# Fitting a minibinder to carbon monoxide dehydrogenase

The binder covers a largely hydrophobic surface of carbon monoxide dehydrogenase from Alphaproteobacteria, formed by strands, neighbouring helices and the loops between them.

Target sequence: MKFVGHYRITAPRLAVWEALNDTEVLKACIPGCDRIEWVDSENLEASITVNLGIMKPTFKGDLALSNVEPARAYTLSGGGRGGLLGLARGAADIELQDWGLANEACILTFEAHGEVSGSIEKLGSKLVGKSAQGVIDRFFDRFAAQIDAQAIPVDTEDTAEPEHN

Starting minibinder, 71 residues: NNNGYPFGLPHMAVKAVYQLGAAYKELKKSDYSEEEKAEVERNIREVLAEEYPDTLRDLGFDSVEDYLDSL

Here is the predicted structure of the unmutated complex.
């Protein structure tokens, strides 16, 4: 199974790359997130702690980077335990390409690969397809806002395969 | 190395909403006092409304009560 998104981000490629590696920027993109840290050069740990009064549950996520090409691409992978989205495992490839005559913007290509559990029936249709796209779109809206930019979703037809810069 | 599709980090908010729903369901079956249940239930509603309104909308729910009623 594969899902692909393209965003024109109105910031230079290097600025976008630096923001993708800035844990404070990433933290601001995740509702309720109170911690994201590099636990070593290739691994992130993120958490959300919720105060319910007599109980304060913590939800954690682990992410690994691989295939890193500085300022251009990486693969982000991680585990979802009993995931609500129905994926048993997955990874996302992120690529950045300059856009515009002065490289004032860039195209961020997001491509997710994963195996979907054959049984998603317990979750119904609300978590399949369109719901996943909306969650990703909102993440990148917040991301771009952190660096005073916009993330404009683009269709493959609108982006024209090669960037002329 | 499995993380919720499609991009781990966005999935954390969805996971939080799911776990709050699970906590809501388990609270109803618990041995906590009615006063403790009311406090936790109120706090669940507040967190969903204040931190996760956009996540709930992205998941297709019109409101916190729409979500909790679906459980």
């Amino acid at each position: 199974m594969k899902f692909v998104g393209h965003y024109r981000i109105t910031a230079p490629r290097l600025a976008v790359w630096e923001a993708l590696n800035d844990t404070e920027v990433l933290k601001a993109c995740i509702p309720g997130c109170d911690r994201i840290e590099w636990v070593d050069s290739e691994n992130l740990e993120a958490s959300i702690t919720v105060n319910l009064g007599i109980m304060k549950p913590t939800f954690k996520g682990d992410l690994a980077l691989s295939n890193v090409e500085p300022a251009r691409a990486y693969t982000l992978s991680g585990g979802g335990r009993g995931g609500l989205l129905g994926l048993a495992r997955g990874a996302a490839d992120i690529e950045l390409q300059d856009w515009g005559l002065a490289n004032e913007a860039c195209i961020l290509t997001f491509e997710a690969h994963g195996e979907v559990s054959g049984s998603i029936e317990k979750l119904g249709s609300k978590l399949v397809g369109k719901s996943a796209q909306g969650v990703i779109d909102r993440f990148f809206d917040r991301f771009a806002a952190q660096i005073d930019a916009q993330a404009i979703p683009v269709d493959t037809e609108d982006t024209a395969e090669p960037e002329h810069n | 190395n499995n993380n919720g599709y499609p991009f781990g980090l966005p999935h954390m908010a969805v996971k939080a909403v799911y776990q709050l729903g699970a906590a809501y369901k388990e609270l109803k079956k618990s041995d906590y006092s009615e006063e403790e249940k009311a406090e936790v239930e109120r706090n669940i509603r507040e967190v969903l409304a204040e931190e996760y309104p956009d996540t709930l909308r992205d998941l297709g729910f019109d409101s916190v009560e729409d979500y909790l009623d679906s459980l």

All structures are computed, and every effect on binding is a prediction from the modelled interface, not a measurement. Substitutions are always in the binder, and target residues are labelled as such.

## Round 1: A16M and L59R

Q: What do A16M and L59R do to the starting design?

A: The variant underperforms in silico and is dropped. A16 originally rests against target F59, while L59 only grazes target S131. The variant cannot be placed reliably, so contacts cannot show which substitution matters.

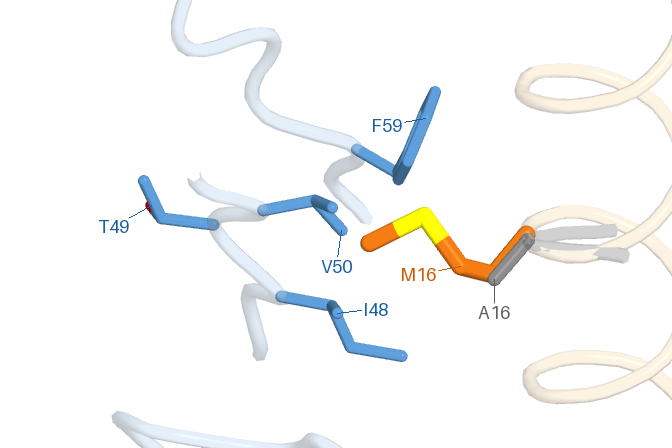
A16M overlaid on the earlier pose, with the old side chain gray, the new one orange and target I48, V50 and F59 blue. Only one of the repeated predictions is pictured each time, with dashes for its possible hydrogen bonds; the text follows the consensus of the predictions, so the two can differ.

## Round 2: P6F and K15P

Q: How do P6F in the opening loop and K15P in the first helix fare?

A: Together they outperform the start in silico, and both are kept. Neither old residue makes much contact, and neither new one holds a steady partner. The binder shifts, however, bringing L9 against target L76 and P10 against target F110 and I136, so the benefit may be indirect.

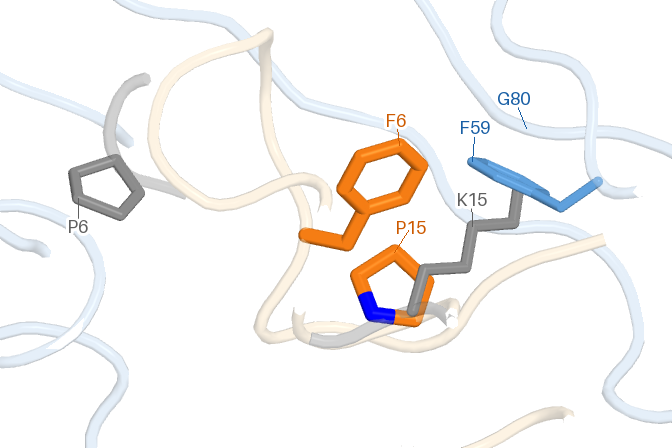
P6F and K15P near target F59 and G80, with the old binder overlaid on the new pose.

## Round 3: A22F and E26R

Q: What follows from A22F and E26R in the first helix?

A: The variant is about level with the best design so far in silico and is not kept. F22 retains alanine's contacts with target L84 and L85 and adds target S119 and L123, while R26 settles against target L84. Y67 loses target L127, possibly offsetting those gains.

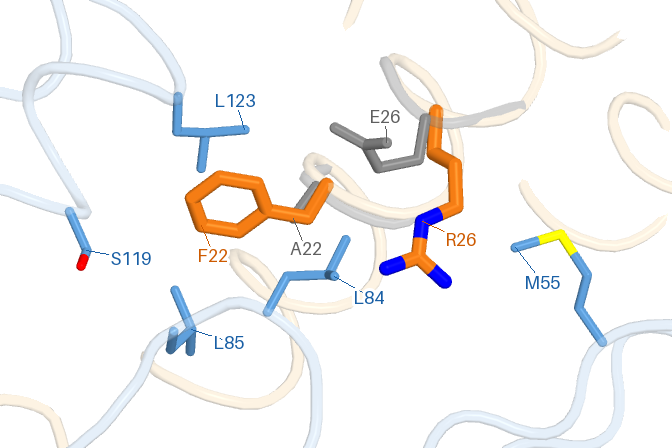
A22F and E26R beside target L84, L85, S119 and L123.

## Round 4: Y18I and N43K

Q: What happens with Y18I in the first helix and N43K in the second?

A: This pair underperforms in silico and is discarded. Y18 spans target I120, L123 and L127, whereas isoleucine reaches only the first. K43 still touches target L52 but lacks asparagine's hydrogen bond to its backbone. The pose also shifts, and either loss could contribute.

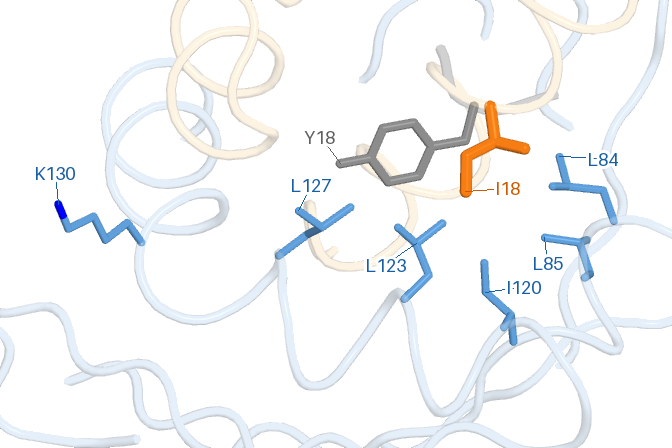
Y18I beside target I120, L123 and L127.

## Round 5: H11W and K25W

Q: How does the design respond to two tryptophans, H11W and K25W?

A: It underperforms in silico, so neither stays. In the loop, W11 keeps histidine's contact with target I136 and adds target F3 and A132. In the first helix, W25 gives up lysine's hydrogen bonds to the backbone of target K122 and L123, which may outweigh the extra packing.

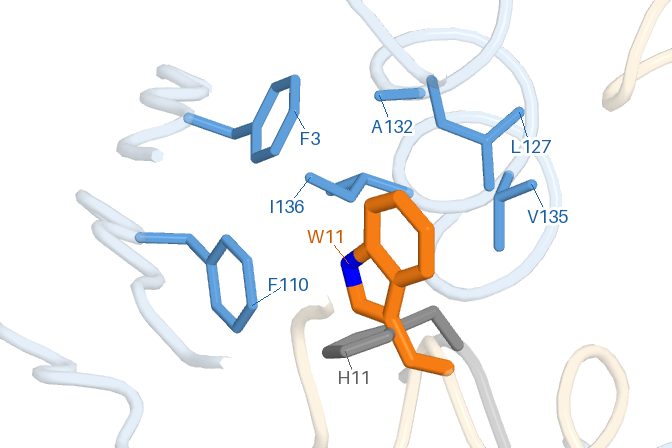
H11W beside target F3, A132 and I136.

## Round 6: N2H and P10N

Q: What comes of N2H and P10N in the opening loop?

A: The result underperforms in silico and is set aside. Position 2 contributes little contact either way. P10 nestles among target F110, I136, F139 and F140, but asparagine retains only target F139. A polar amide probably suits this greasy cluster less than proline's ring does.

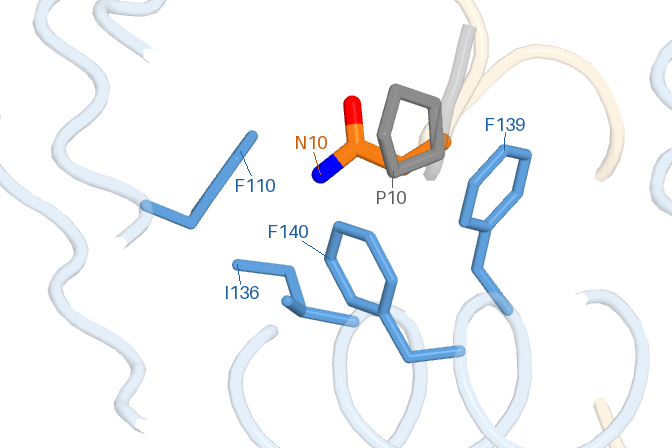
P10N among target F110, I136, F139 and F140.

## Round 7: N2S and E36K

Q: What is the effect of N2S with the charge reversal E36K?

A: Performance is essentially unchanged in silico, and neither is adopted. S2 finds no stable partner. In the second helix, lysine leans on target I54 as glutamate does, suggesting that this contact depends little on charge.

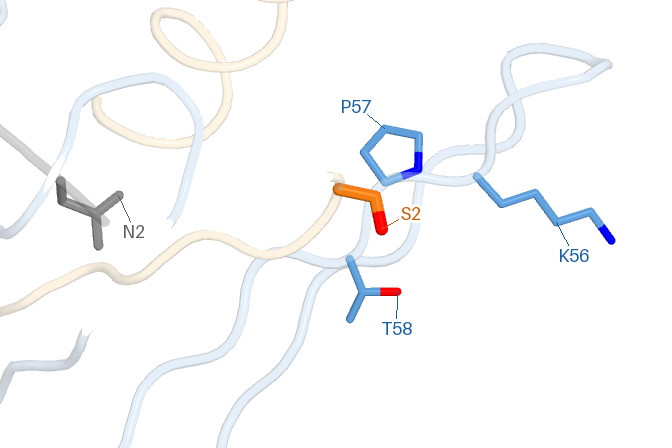
N2S near target K56, P57 and T58, with the old binder overlaid on the new pose.

## Round 8: L9F and L59R

Q: Where does replacing two leucines, through L9F and L59R, lead?

A: The variant underperforms by a wide margin in silico and is dropped. L9 sits against target I30, L63 and L76, and L59 against target V135. No dependable pose emerges afterwards, so crowding by phenylalanine and a misplaced arginine charge are only possibilities.

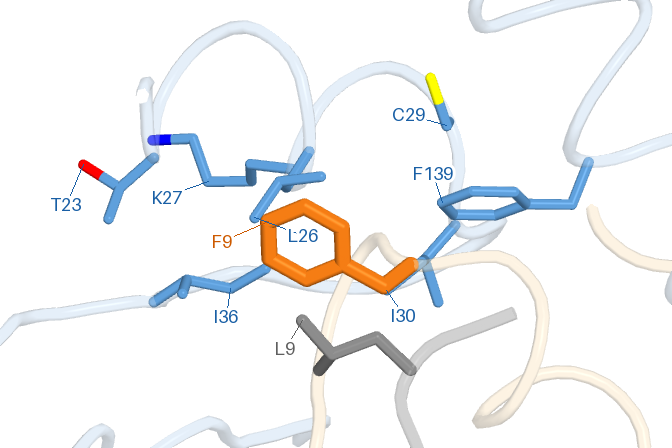
L9F overlaid on the earlier pose, near target L26, I30 and F139.

## Round 9: F6E and Y32F

Q: How do the loop substitutions F6E and Y32F fare?

A: They greatly underperform in silico, and the round 2 design stands. Beforehand, F6 has no consistent partner and Y32 touches target I54. The variant's placement is too uncertain for contacts to explain the result.

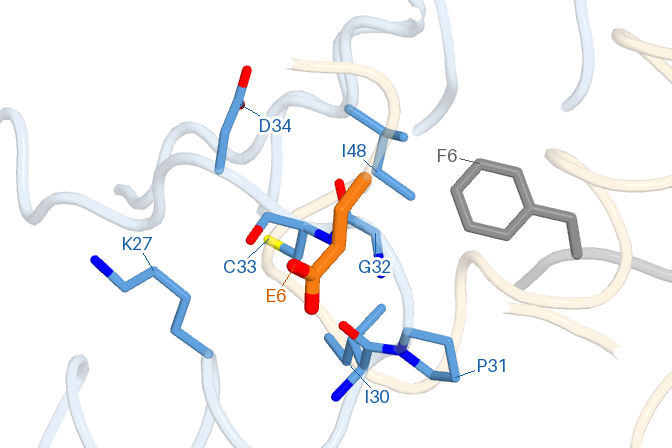
F6E overlaid on the earlier pose, near target I30, P31 and D34.

## Round 10: L27Y and Y32F

Q: What happens when Y32F is paired with L27Y?

A: This combination outperforms the best design so far in silico and replaces it. F32 keeps target I54 and adds target M55, which A23 and V40 now also touch. Y27 merely brushes that methionine. Closer hydrophobic packing there plausibly helps, and the result points toward F6E as the liability in round 9.

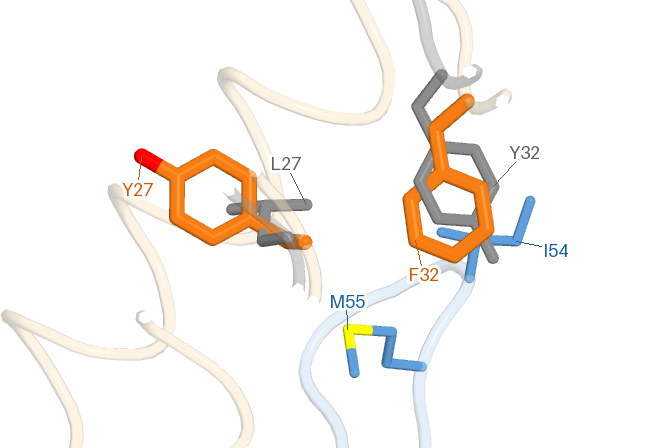
Y32F and L27Y beside target I54 and M55.

## Round 11: F7Y and E51V

Q: What do F7Y in the opening loop and E51V in the second helix bring?

A: The pair outperforms in silico and is carried forward. Both old residues hardly reach the target, whereas Y7 meets target A112 and A132 and V51 rests on the nonpolar ring of target P31. Q19 also gains hydrogen bonds to the backbone of target T58 and G83. The credit cannot be divided.

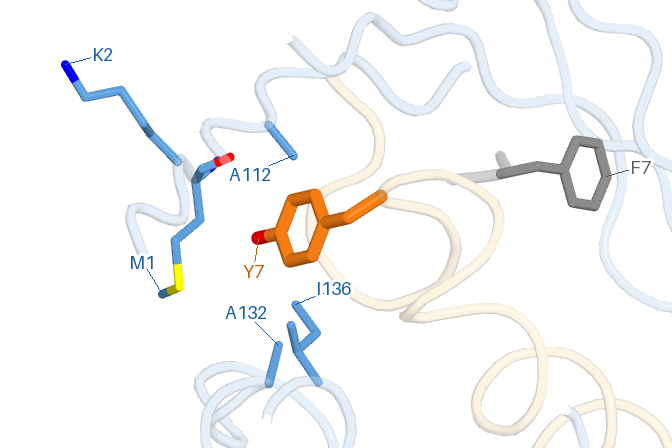
F7Y near target A112 and A132, with the old binder overlaid on the new pose.

## Round 12: Y7P and L59F

Q: How does the design take Y7P and L59F?

A: It underperforms heavily in silico, and both are rejected. P7 loses tyrosine's packing against target A112 and A132. Binder F59 leaves target V135 and only skims target L127 and S131, while V14 loses that valine too. Hydrophobicity alone may not suffice at position 59.

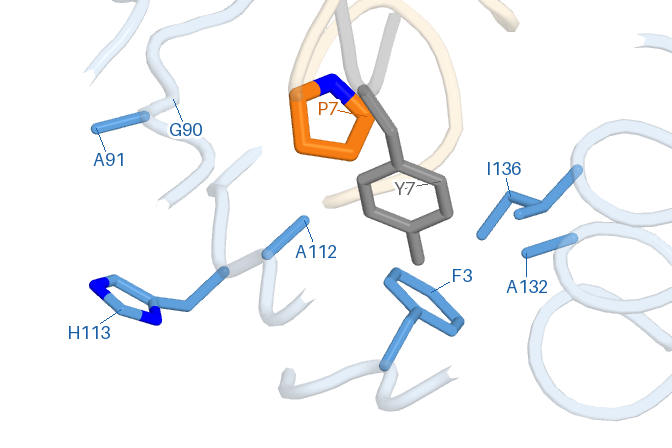
Y7P near target G90, A112 and A132.

## Round 13: F6L, Q19E and V40I

Q: What results from combining F6L, Q19E and V40I?

A: In silico the trio underperforms markedly and is dropped. By now F6 lies against target F59, L63, G79 and G80, contacts that leucine loses. E19 forfeits hydrogen bonds to the backbone of target T58, G83 and L84, perhaps because glutamate lacks glutamine's donor group. I40 trades target L52 for target I54.

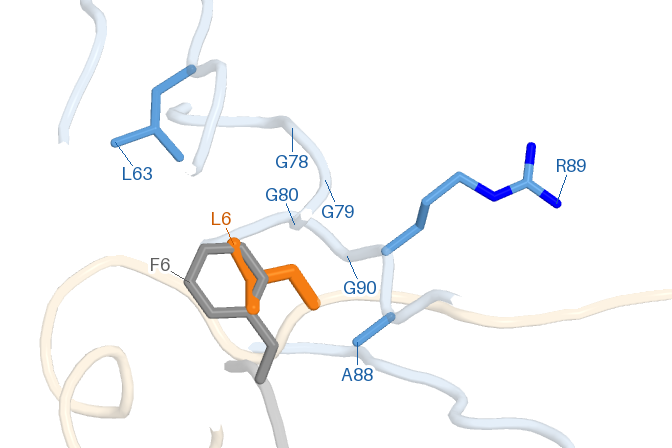
F6L near target L63, G79, G80 and R89.

## Round 14: Y7R, P10A and N43T

Q: How do Y7R, P10A and N43T compare with the best design so far?

A: They underperform it by a large margin in silico, and none stays. The pose shifts, with R7 meeting target M1 and F3 in place of tyrosine's partners. A10 keeps only target F139, and T43 lacks the hydrogen bond to target L52. These last two losses echo rounds 6 and 4.

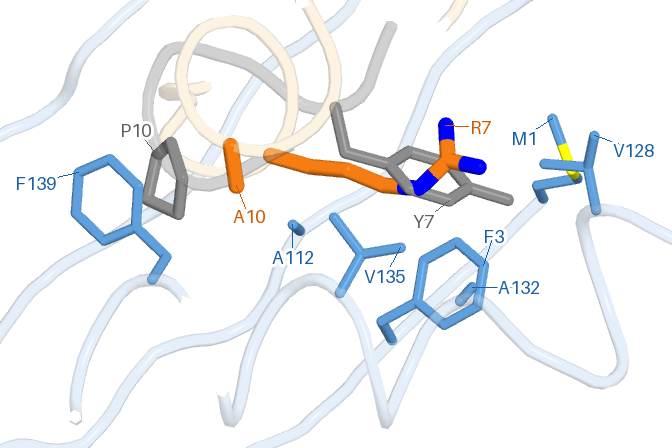
Y7R and P10A near target M1, F3, A112, A132 and F139.

## Round 15: F6T, Y7F and L20I

Q: What follows from F6T, Y7F and L20I?

A: The variant outperforms in silico and becomes the best design so far. T6 moves to target M1 and G114, while F7 takes over the former F6 site around target F59, L63, G79 and G80 and forms a backbone hydrogen bond with target R89. The glycines probably leave room for a flat ring. N3 gains backbone hydrogen bonds with target I120 and E121, and I20 keeps target V50 but loses target L52. The rearranged loop may explain the gain, though no substitution is isolated.

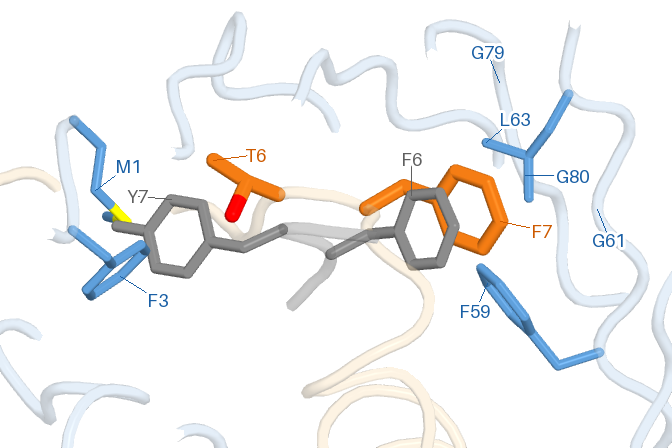
Y7F and F6T near target M1, F59, L63, G79 and G80.

## Round 16: T6V, E36I and L59H

Q: What is the effect of T6V, E36I and L59H?

A: The set underperforms severely in silico and is discarded. V6, lacking threonine's hydroxyl, moves to target R89 and G90, and N3 loses its backbone hydrogen bonds. H59 touches target L127 instead of target V135. I36 preserves the contact with target I54, making the other two likelier causes.

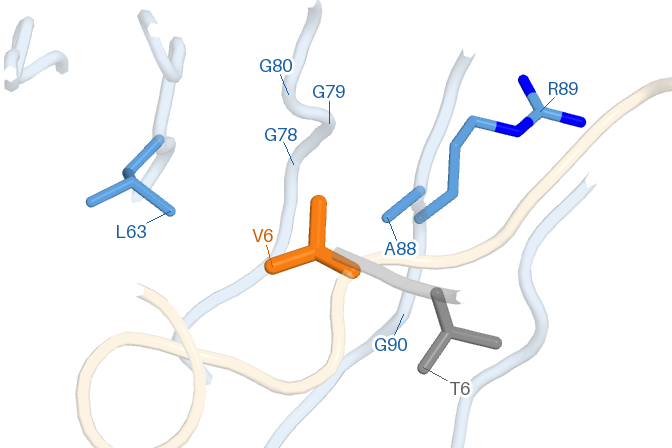
T6V near target R89 and G90, with the old binder overlaid on the new pose.

## Round 17: E26N and V51K

Q: How do the helix substitutions E26N and V51K fare?

A: They underperform in silico and are not kept. Position 26 stays at the fringe of the interface. K51 loses valine's packing on target P31, which seems to prefer a nonpolar neighbour to either charge. N3 also lets go of target I120 and E121.

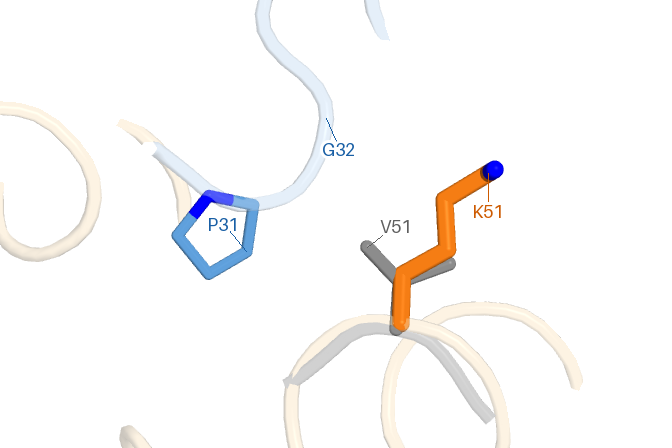
V51K beside target P31 and G32.

## Round 18: N1F, N3I and Q19S

Q: What do N1F, N3I and Q19S do together?

A: They strongly underperform in silico and are dropped. F1 reaches target E121, but I3 loses asparagine's hydrogen bonds with target I120 and E121. S19 appears too short to reproduce glutamine's bonds to the backbone of target T58, G83 and L84.

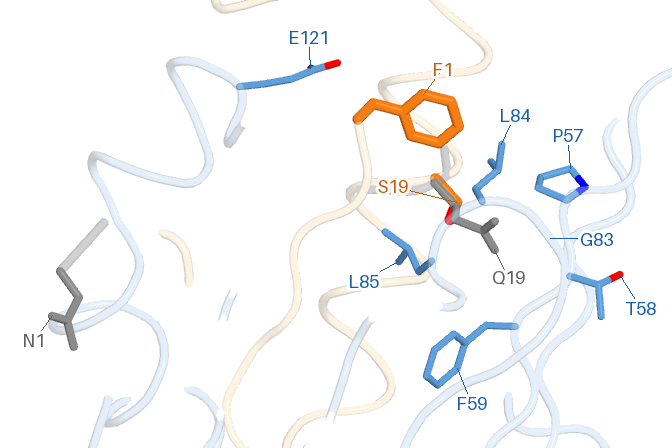
Q19S and N1F near target T58, G83, L84 and E121.

## The resulting design: P6T, K15P, L20I, L27Y, Y32F and E51V

The round 15 design is the overall best and far outperforms the start in silico. Position 7 has returned to its original phenylalanine.

Final sequence: NNNGYTFGLPHMAVPAVYQIGAAYKEYKKSDFSEEEKAEVERNIREVLAEVYPDTLRDLGFDSVEDYLDSL

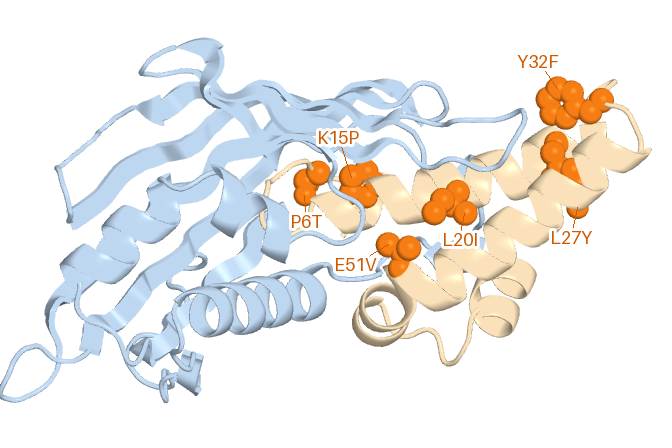
The final complex, with the target pale blue, the binder pale orange and side chains that differ from the start as orange spheres.

## What this target wants from a binder

The predictions favor an opening loop with well-fitted hydrophobic side chains: F7 on the target's glycine-rich strand surface, L9 against target I30, L63 and L76, and P10 in the aromatic cluster around target F139. Further along, they favor a broad aromatic Y18 across target I120, L123 and L127, F32 beside target I54 and M55, and aliphatic V51 and L59 on target P31 and V135, respectively.

They also favor polar residues that hydrogen-bond to the target backbone, namely N3, Q19, K25 and N43. Acidic D54 and D58 form modelled salt bridges with target R138, although no round tests them.

Because the substitutions come in groups, advice on single positions is an inference. The predictions argue against removing those hydrogen bonds, replacing P10 or L59, or putting a charge at position 51. Added bulk alone brings no dependable gain, and positions 6 and 7 are best judged together, since changes there can rearrange the modelled loop.